The target is a Bacillus toxin of the MqsR family, part of a type II toxin-antitoxin system.

Target sequence: MTNIHAKAFLREAKQLISTGKRDFIKRTYDHPSGRKVRWIEALLELGLINPEQMWEETLTLTPHHYVDGPCIDVDRPGDGKVIWIFKKEVNDILTYIKLKIDHRGCVCLSFHSDW

Starting design, a 94-residue helical minibinder: SFSKEDFELFFYALRALKRLKKAKAKLAKQKDDKDTRKKAKKVDKLKDKLYDILEKLVDRAEKGIKGPMSKKDLETLAKTSKDAKKLEKLLKSQ

Backbone model:
Amino acid sequence: MTNIHAKAFLREAKQLISTGKRDFIKRTYDHPSGRKVRWIEALLELGLINPEQMWEETLTLTPHHYVDGPCIDVDRPGDGKVIWIFKKEVNDILTYIKLKIDHRGCVCLSFHSDW
Amino acid sequence: SFSKEDFELFFYALRALKRLKKAKAKLAKQKDDKDTRKKAKKVDKLKDKLYDILEKLVDRAEKGIKGPMSKKDLETLAKTSKDAKKLEKLLKSQ
Repeated sequence: MTNIHAKAFLREAKQLISTGKRDFIKRTYDHPSGRKVRWIEALLELGLINPEQMWEETLTLTPHHYVDGPCIDVDRPGDGKVIWIFKKEVNDILTYIKLKIDHRGCVCLSFHSDW
Repeated sequence: SFSKEDFELFFYALRALKRLKKAKAKLAKQKDDKDTRKKAKKVDKLKDKLYDILEKLVDRAEKGIKGPMSKKDLETLAKTSKDAKKLEKLLKSQ
């Protein structure tokens, strides 16, 4: 069931990414250990040096990488937009990828190794 | 994309980060005392400064900025790299 909805989501997300309607949220992540992980630190851990490479990796997502969603965005619960979570290997490292679609296009909220 | 000069600075910052990663690993093997904790905090502060520079370089590349980085940022990078080398040497001499 949710795999079919993930297929439709990825089709739309990839179209937005490919046409430049995309926004990578450059934020600091809260690691479960209590450590703060900066977005550039997270990309470097995956062997990526910039968001363009991150988008290239996102374009290879398939429904088989689906993990969870649609979910309420707990940081913005009233906006009516839902979050999708995927995991895939990036340079042999399992990577946690959190996406949504809103007025900005495809928004990447998280891109870091799976903690 | 990065200018040639910005890419060289990016790589220079990455080398300083590698030194700090090694320093952090060596500190983790030392006795957990006040001195070791002070050095670990210094490593974290230096890493944060390097990440600030790296993020600025990525932003410049995304905006197509071709001119030099600010003198302040270049001085911060140079000093941070120098401090990372000093810390690395200090830990080797123990």

The site on the target combines a hydrophobic patch (Trp39, Ile40, Leu44 and Pro51 in helices, Ile49 in a loop) with polar neighbours: Arg38 on a strand, Glu41 in a helix, and Lys26 and Asn50 in loops. The binder faces it mainly with helix 2, supported by helix 1. All structures and binding outcomes here are computed, and none is measured. Each candidate is made from the running best, initially the starting design, and compared with it.

## Candidate 1

Logged Glu55→Leu. Predicted affinity for the target: much worse. The binder's Glu55, on helix 2, forms a salt bridge with target Arg38, hydrogen-bonds to Trp39 and lies against Trp39 and Ile40. With leucine, no reliable binding arrangement emerges. Leucine offers a nonpolar surface but no carboxylate, which suggests that the polar interactions matter here.

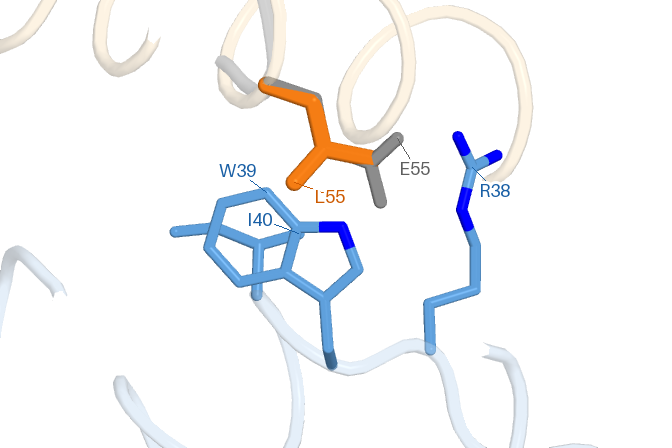
Glu55→Leu, overlaid on the earlier pose, with the old side chain in gray, the new one in orange and target Arg38, Trp39 and Ile40 in blue. Here and below, any dashes link polar atoms that lie close in one sampled model; only those that persist from model to model count as bonds in the text.

## Candidate 2

In the event of Phe2→Pro/Glu55→Ala/Glu62→Leu, predicted affinity falls sharply. Binder Phe2 only grazes target Ile49, but Glu55 and Glu62 pair with target Arg38 and Lys26, respectively. The mutant cannot be placed with confidence. Removing those acids is a plausible cause, though the mutations cannot be judged separately.

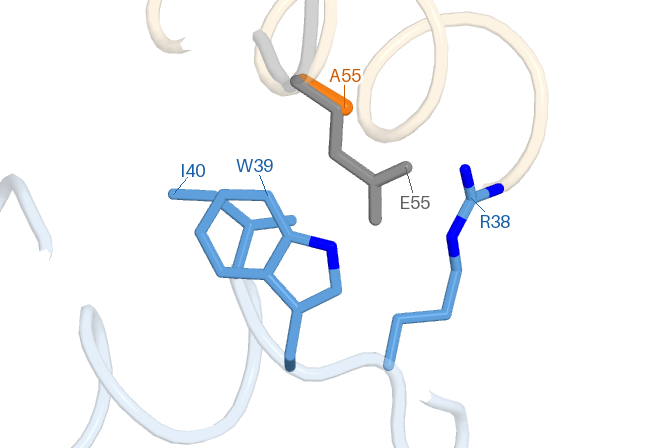
Glu55→Ala, overlaid on the earlier pose, with target Arg38, Trp39 and Ile40.

## Candidate 3

For modelled binding, Phe7→Tyr/Glu55→Ala is very harmful. Binder Phe7 has only marginal contact with target Ile49, while alanine at 55 cannot replace the salt bridge to target Arg38. The complex is again uncertain, even with binder Glu62 intact. The loss of Glu55 is the likelier cause, but the tyrosine may contribute.

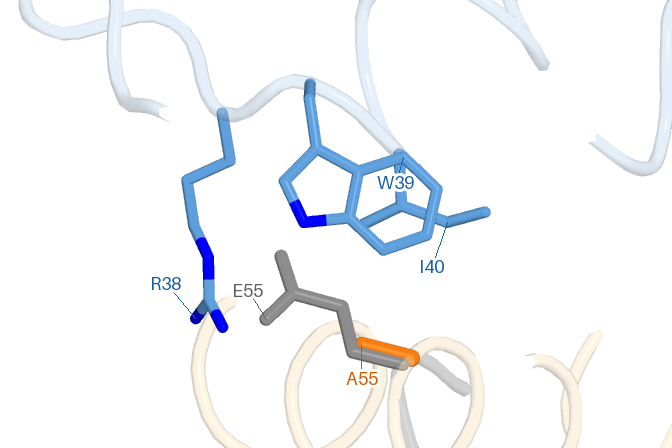
Glu55→Ala beside target Arg38, Trp39 and Ile40.

## Candidate 4

Logged Tyr51→Val/Val58→Met/Glu62→Leu. Computed affinity: much worse. In the running best, Tyr51 rests on target Arg38, Ile40 and Glu41, Val58 sits against Trp39 and Pro51, and Glu62 pairs with Lys26. The candidate has no dependable pose. It shrinks an aromatic, lengthens a compact side chain and removes a charge along helix 2, and any of these could be responsible.

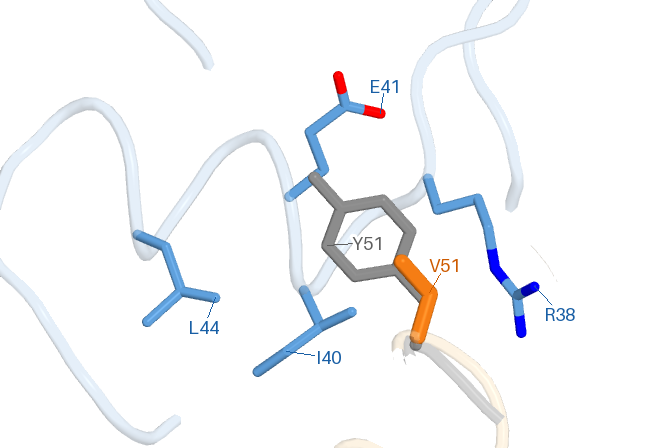
Tyr51→Val, overlaid on the earlier pose, with target Arg38, Ile40, Glu41 and Leu44.

## Candidate 5

With Asp52→Thr/Glu55→Asp/Asp59→Asn, affinity is expected to drop steeply. Binder Asp52 and Glu55 both form salt bridges with target Arg38, and Asp59 brushes target Lys26. No convincing docking remains. Threonine removes a charge and aspartate shortens the reach at 55, so the acidic cluster around Arg38 probably suffers. The starting design is still the running best.

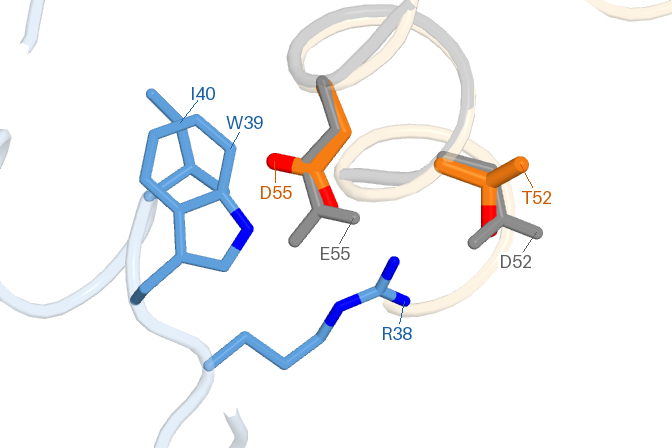
Glu55→Asp and Asp52→Thr, overlaid on the earlier pose, with target Arg38, Trp39 and Ile40.

## Candidate 6

For predicted binding, Ser1→Gln/Leu54→Phe/Leu87→Phe is beneficial. On helix 2, Leu54 hardly reaches target Ile40 and Leu44, whereas phenylalanine presses against both. Binder Gln1 skims target Glu52, and position 87 on helix 3 makes no lasting contact either way. Elsewhere, binder Phe2 settles onto target Ile49, and Tyr51 gains contact with Leu44 as Leu14 loses it.

The larger ring plausibly fills a gap over the hydrophobic patch, though this candidate alone cannot assign credit. All three mutations enter the running best.

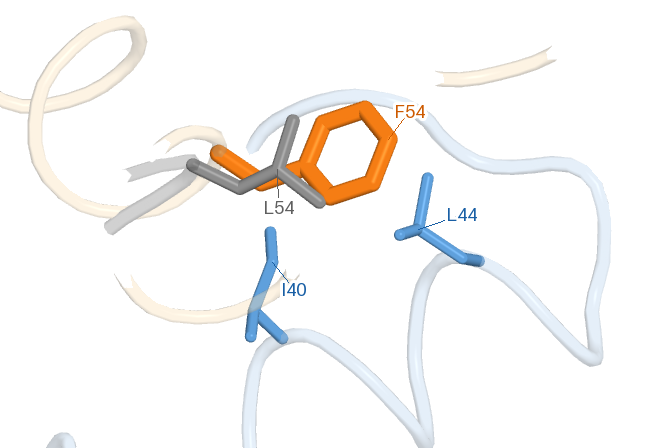
Leu54→Phe beside target Ile40 and Leu44.

## Candidate 7

Logged Asp33→Ser. Predicted affinity: improved. Position 33 lies in a binder loop, and neither side chain steadily touches the target, so the contacts do not explain the gain. Ser33 is carried forward.

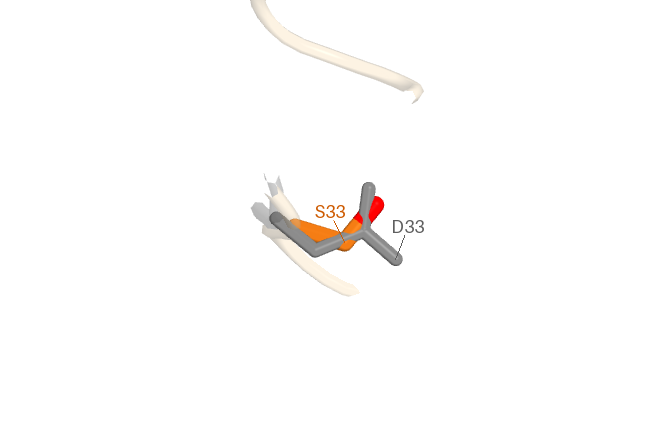
Asp33→Ser, with no target residue near enough to draw.

## Candidate 8

In the event of Phe10→Leu/Leu14→Ile, affinity is predicted to decrease. On helix 1, Phe10 spans target Leu44 and Ile49, while leucine reaches only Ile49. Binder position 14 trades a faint contact with Leu44 for one with Ile49. Thinner coverage of the patch may contribute, but neither mutation is isolated. Both are dropped.

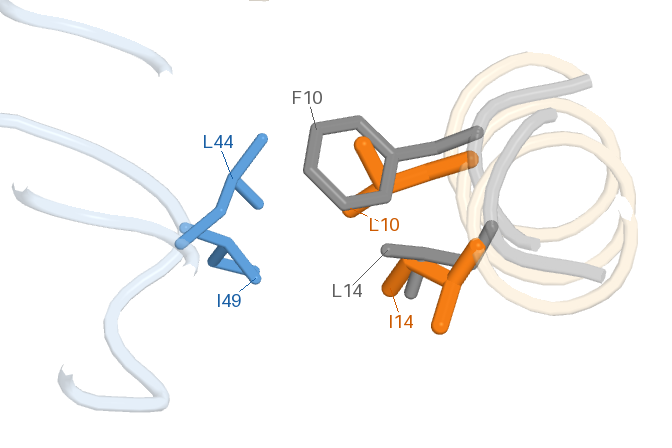
Phe10→Leu and Leu14→Ile beside target Leu44 and Ile49.

## Candidate 9

For computed binding, Phe54→Leu is harmful. The restored leucine again only grazes target Ile40 and Leu44. Binder Leu14 regains Leu44 and Glu62 meets target Pro51, but Tyr51 loses Leu44. Because Gln1 and Phe87 remain, this reversal isolates position 54 and shows that the predictions favor the phenylalanine itself. Phe54 stays.

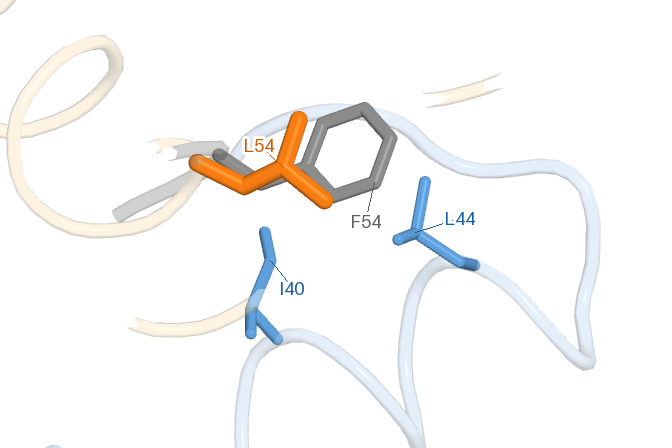
Phe54→Leu beside target Ile40 and Leu44.

## Candidate 10

Logged Val58→Thr. Modelled affinity: much worse. Valine on helix 2 nestles against target Trp39 and Pro51. Threonine keeps only Trp39, and binder Phe2 also loses its packing against target Ile49. The two side chains are similar in shape, so the likely cost is putting a hydroxyl, which prefers water or a hydrogen-bond partner, where a methyl meets a nonpolar surface.

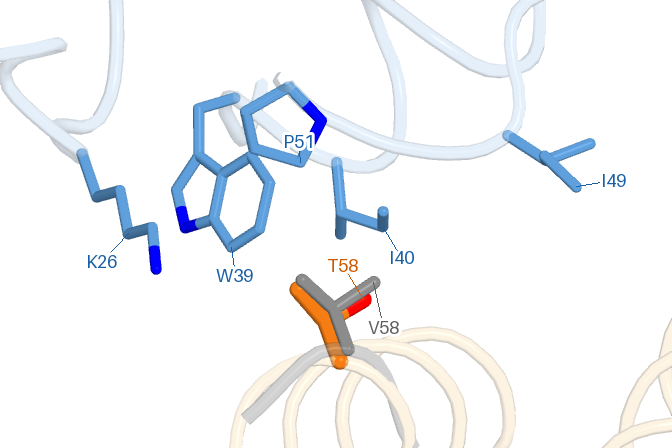
Val58→Thr among target Lys26, Trp39, Ile40, Ile49 and Pro51.

## Candidate 11

With Phe7→Leu/Ala78→Glu, affinity is expected to increase. Position 7 on helix 1 gives up its slight contact with target Ile49, and position 78 on helix 3 has no regular target partner before or after. No new contact accounts for the gain, and neither mutation can be credited alone. Both join the running best.

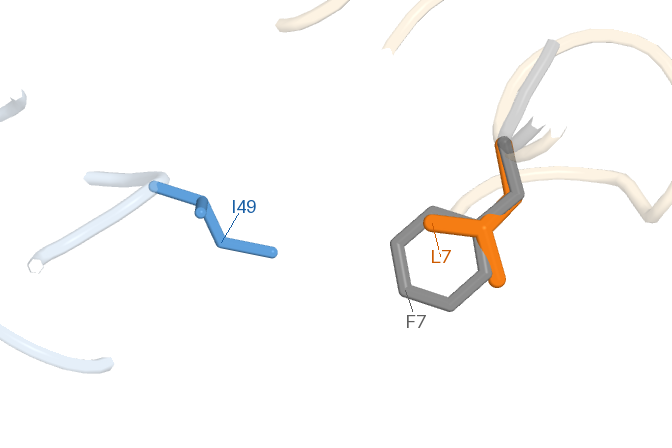
Phe7→Leu near target Ile49.

## Candidate 12

For predicted binding, Ser3→Thr is essentially inconsequential. Neither residue, in the binder's N-terminal loop, holds a contact with the target, consistent with a conservative swap having little effect. The running best keeps Ser3.

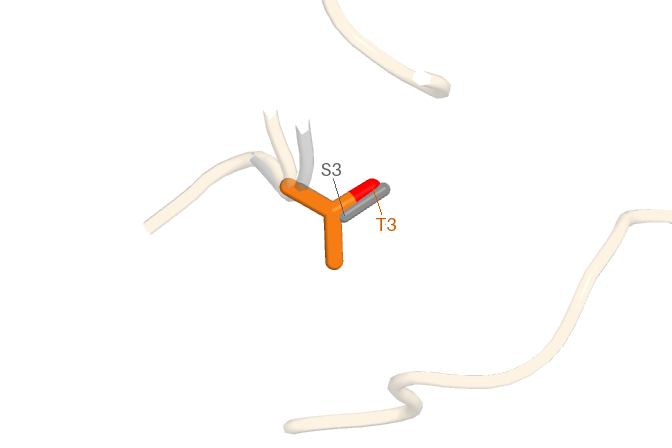
Ser3→Thr, with no target residue close enough to show.

## Candidate 13

Logged Phe10→Met. Predicted affinity: roughly maintained. Phenylalanine covers target Leu44 and Ile49, whereas methionine just brushes Ile49. Binder Phe2 and Val58 both pick up target Asn50, which may compensate. The ring at 10 thus appears replaceable, and losing its Leu44 contact is unlikely to be the whole explanation for candidate 8. Phe10 is retained.

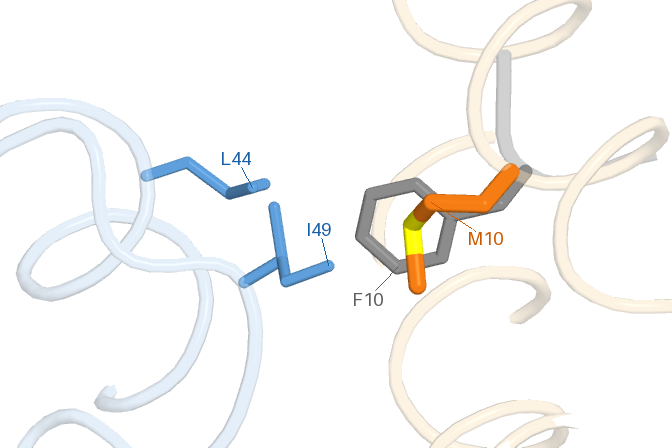
Phe10→Met beside target Leu44 and Ile49.

## Candidate 14

In the event of Phe54→Ile, computed affinity decreases greatly. Isoleucine still lies against target Ile40 and Leu44, but the surrounding contacts change. Binder Phe2, Phe10 and Val58 lose their packing against target Ile49, Leu44 and Pro51, respectively, while Leu14 gains Leu44 and Glu62 gains Pro51.

The β-branched side chain may seat the helices differently from a flat ring. Since leucine also falls short, shape and size seem to matter beyond hydrophobicity alone.

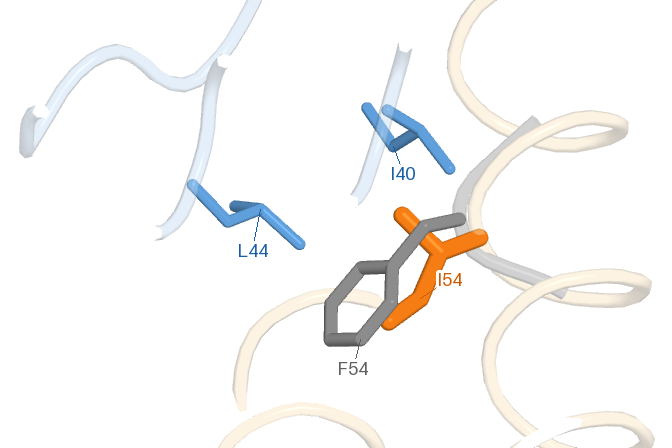
Phe54→Ile beside target Ile40 and Leu44.

## Candidate 15

For modelled binding, Leu9→Asn is beneficial. This helix 1 position has no persistent target contact as either residue. The polar side chain might act through the binder's own structure, but the interface offers no explanation. Asn9 enters the running best.

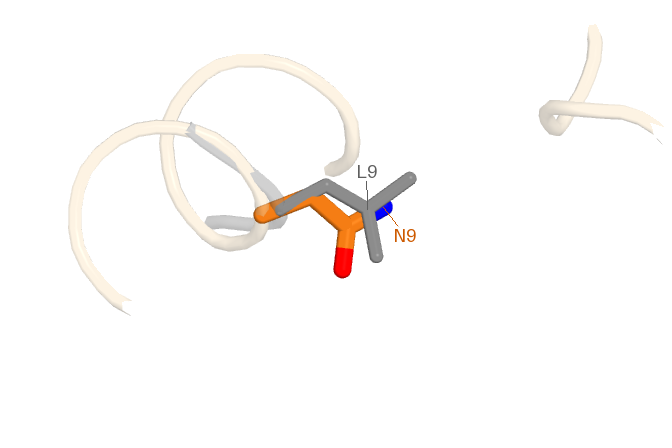
Leu9→Asn, with no target residue near enough to draw.

## Candidate 16

Logged Leu17→Glu. Expected affinity: about the same. Leu17 on helix 1 only skims target Leu44, and glutamate makes no consistent contact. So peripheral an interaction apparently contributes little. The running best keeps Leu17.

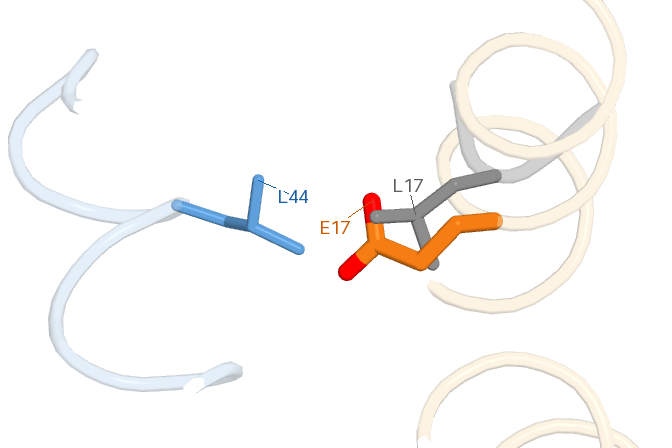
Leu17→Glu near target Leu44.

## Candidate 17

With Glu55→Val, affinity is predicted to fall sharply. In the running best, Glu55 pairs with target Arg38 and rests on Trp39 and Ile40. With valine the binder shifts, position 55 makes only glancing contact with target Arg35, Arg38 and Glu41, and binder Val58 comes off Trp39. As with leucine, a nonpolar side chain seems unable to replace the acid that holds helix 2 in place.

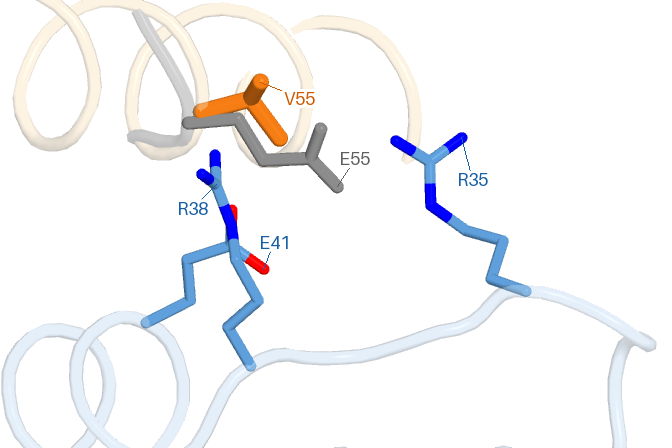
Glu55→Val, with the old binder overlaid on the new pose, near target Arg35, Arg38 and Glu41.

## Candidate 18

For predicted binding, Asp52→Glu/Glu62→Trp is very harmful. The binder's new Glu52 keeps the salt bridge to target Arg38, but Trp62 loses the one to target Lys26 and finds no steady partner. Binder Asp48 also loses its backbone hydrogen bond to Arg38, and Phe2 its packing against Ile49. The missing charge at 62, a longer acid disturbing the arrangement around Arg38, or both could be responsible. Neither mutation is kept.

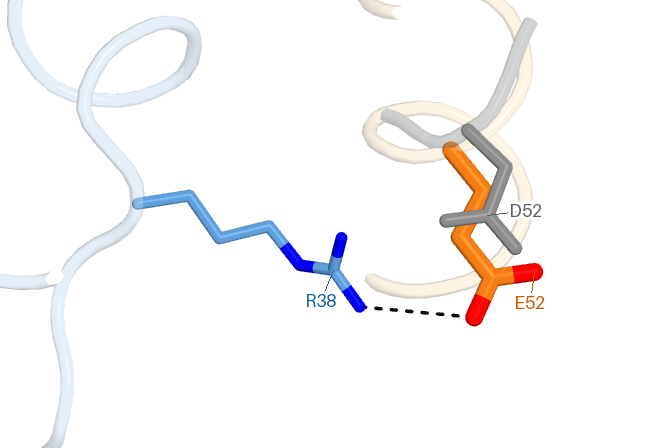
Asp52→Glu beside target Arg38.

## The final design

The overall best is candidate 15, which carries Ser1→Gln/Phe7→Leu/Leu9→Asn/Asp33→Ser/Leu54→Phe/Ala78→Glu/Leu87→Phe. It is predicted to bind far better than the starting design, and its interface is modelled with confidence.

Final sequence: QFSKEDLENFFYALRALKRLKKAKAKLAKQKDSKDTRKKAKKVDKLKDKLYDIFEKLVDRAEKGIKGPMSKKDLETLEKTSKDAKKFEKLLKSQ

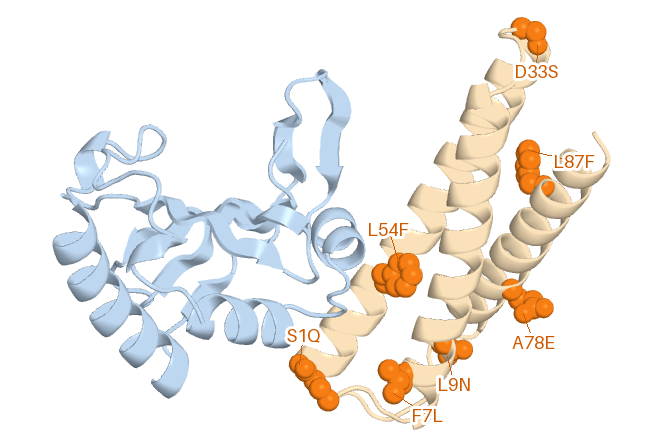
The whole final complex, with the target in pale blue, the binder in pale orange and the side chains that differ from the start as orange spheres.

## What this target wants

The predictions favor a binder helix that sets acids around a nonpolar centre. Binder Asp48, Asp52 and Glu55 gather at target Arg38, and Glu62 pairs with target Lys26. The case for glutamate is strongest at 55, where leucine or valine alone is very costly. Every candidate lacking Glu62 also fares badly, though always alongside other mutations.

Over the hydrophobic patch, the predictions favor phenylalanine at binder position 54, against target Ile40 and Leu44, and a compact, nonpolar valine at 58, against target Trp39 and Pro51. Binder Tyr51 stretches from target Arg38 to Leu44, although it is never mutated alone. Binder Phe2 and Phe10 cover target Ile49, with methionine tolerated at 10. Ser33 and Asn9 help from outside the interface, for reasons the contacts leave open.

The changes to avoid, by these predictions, are removing the acids that face target Arg38 and Lys26, exchanging the ring at 54 for leucine or isoleucine, and introducing a hydroxyl at 58.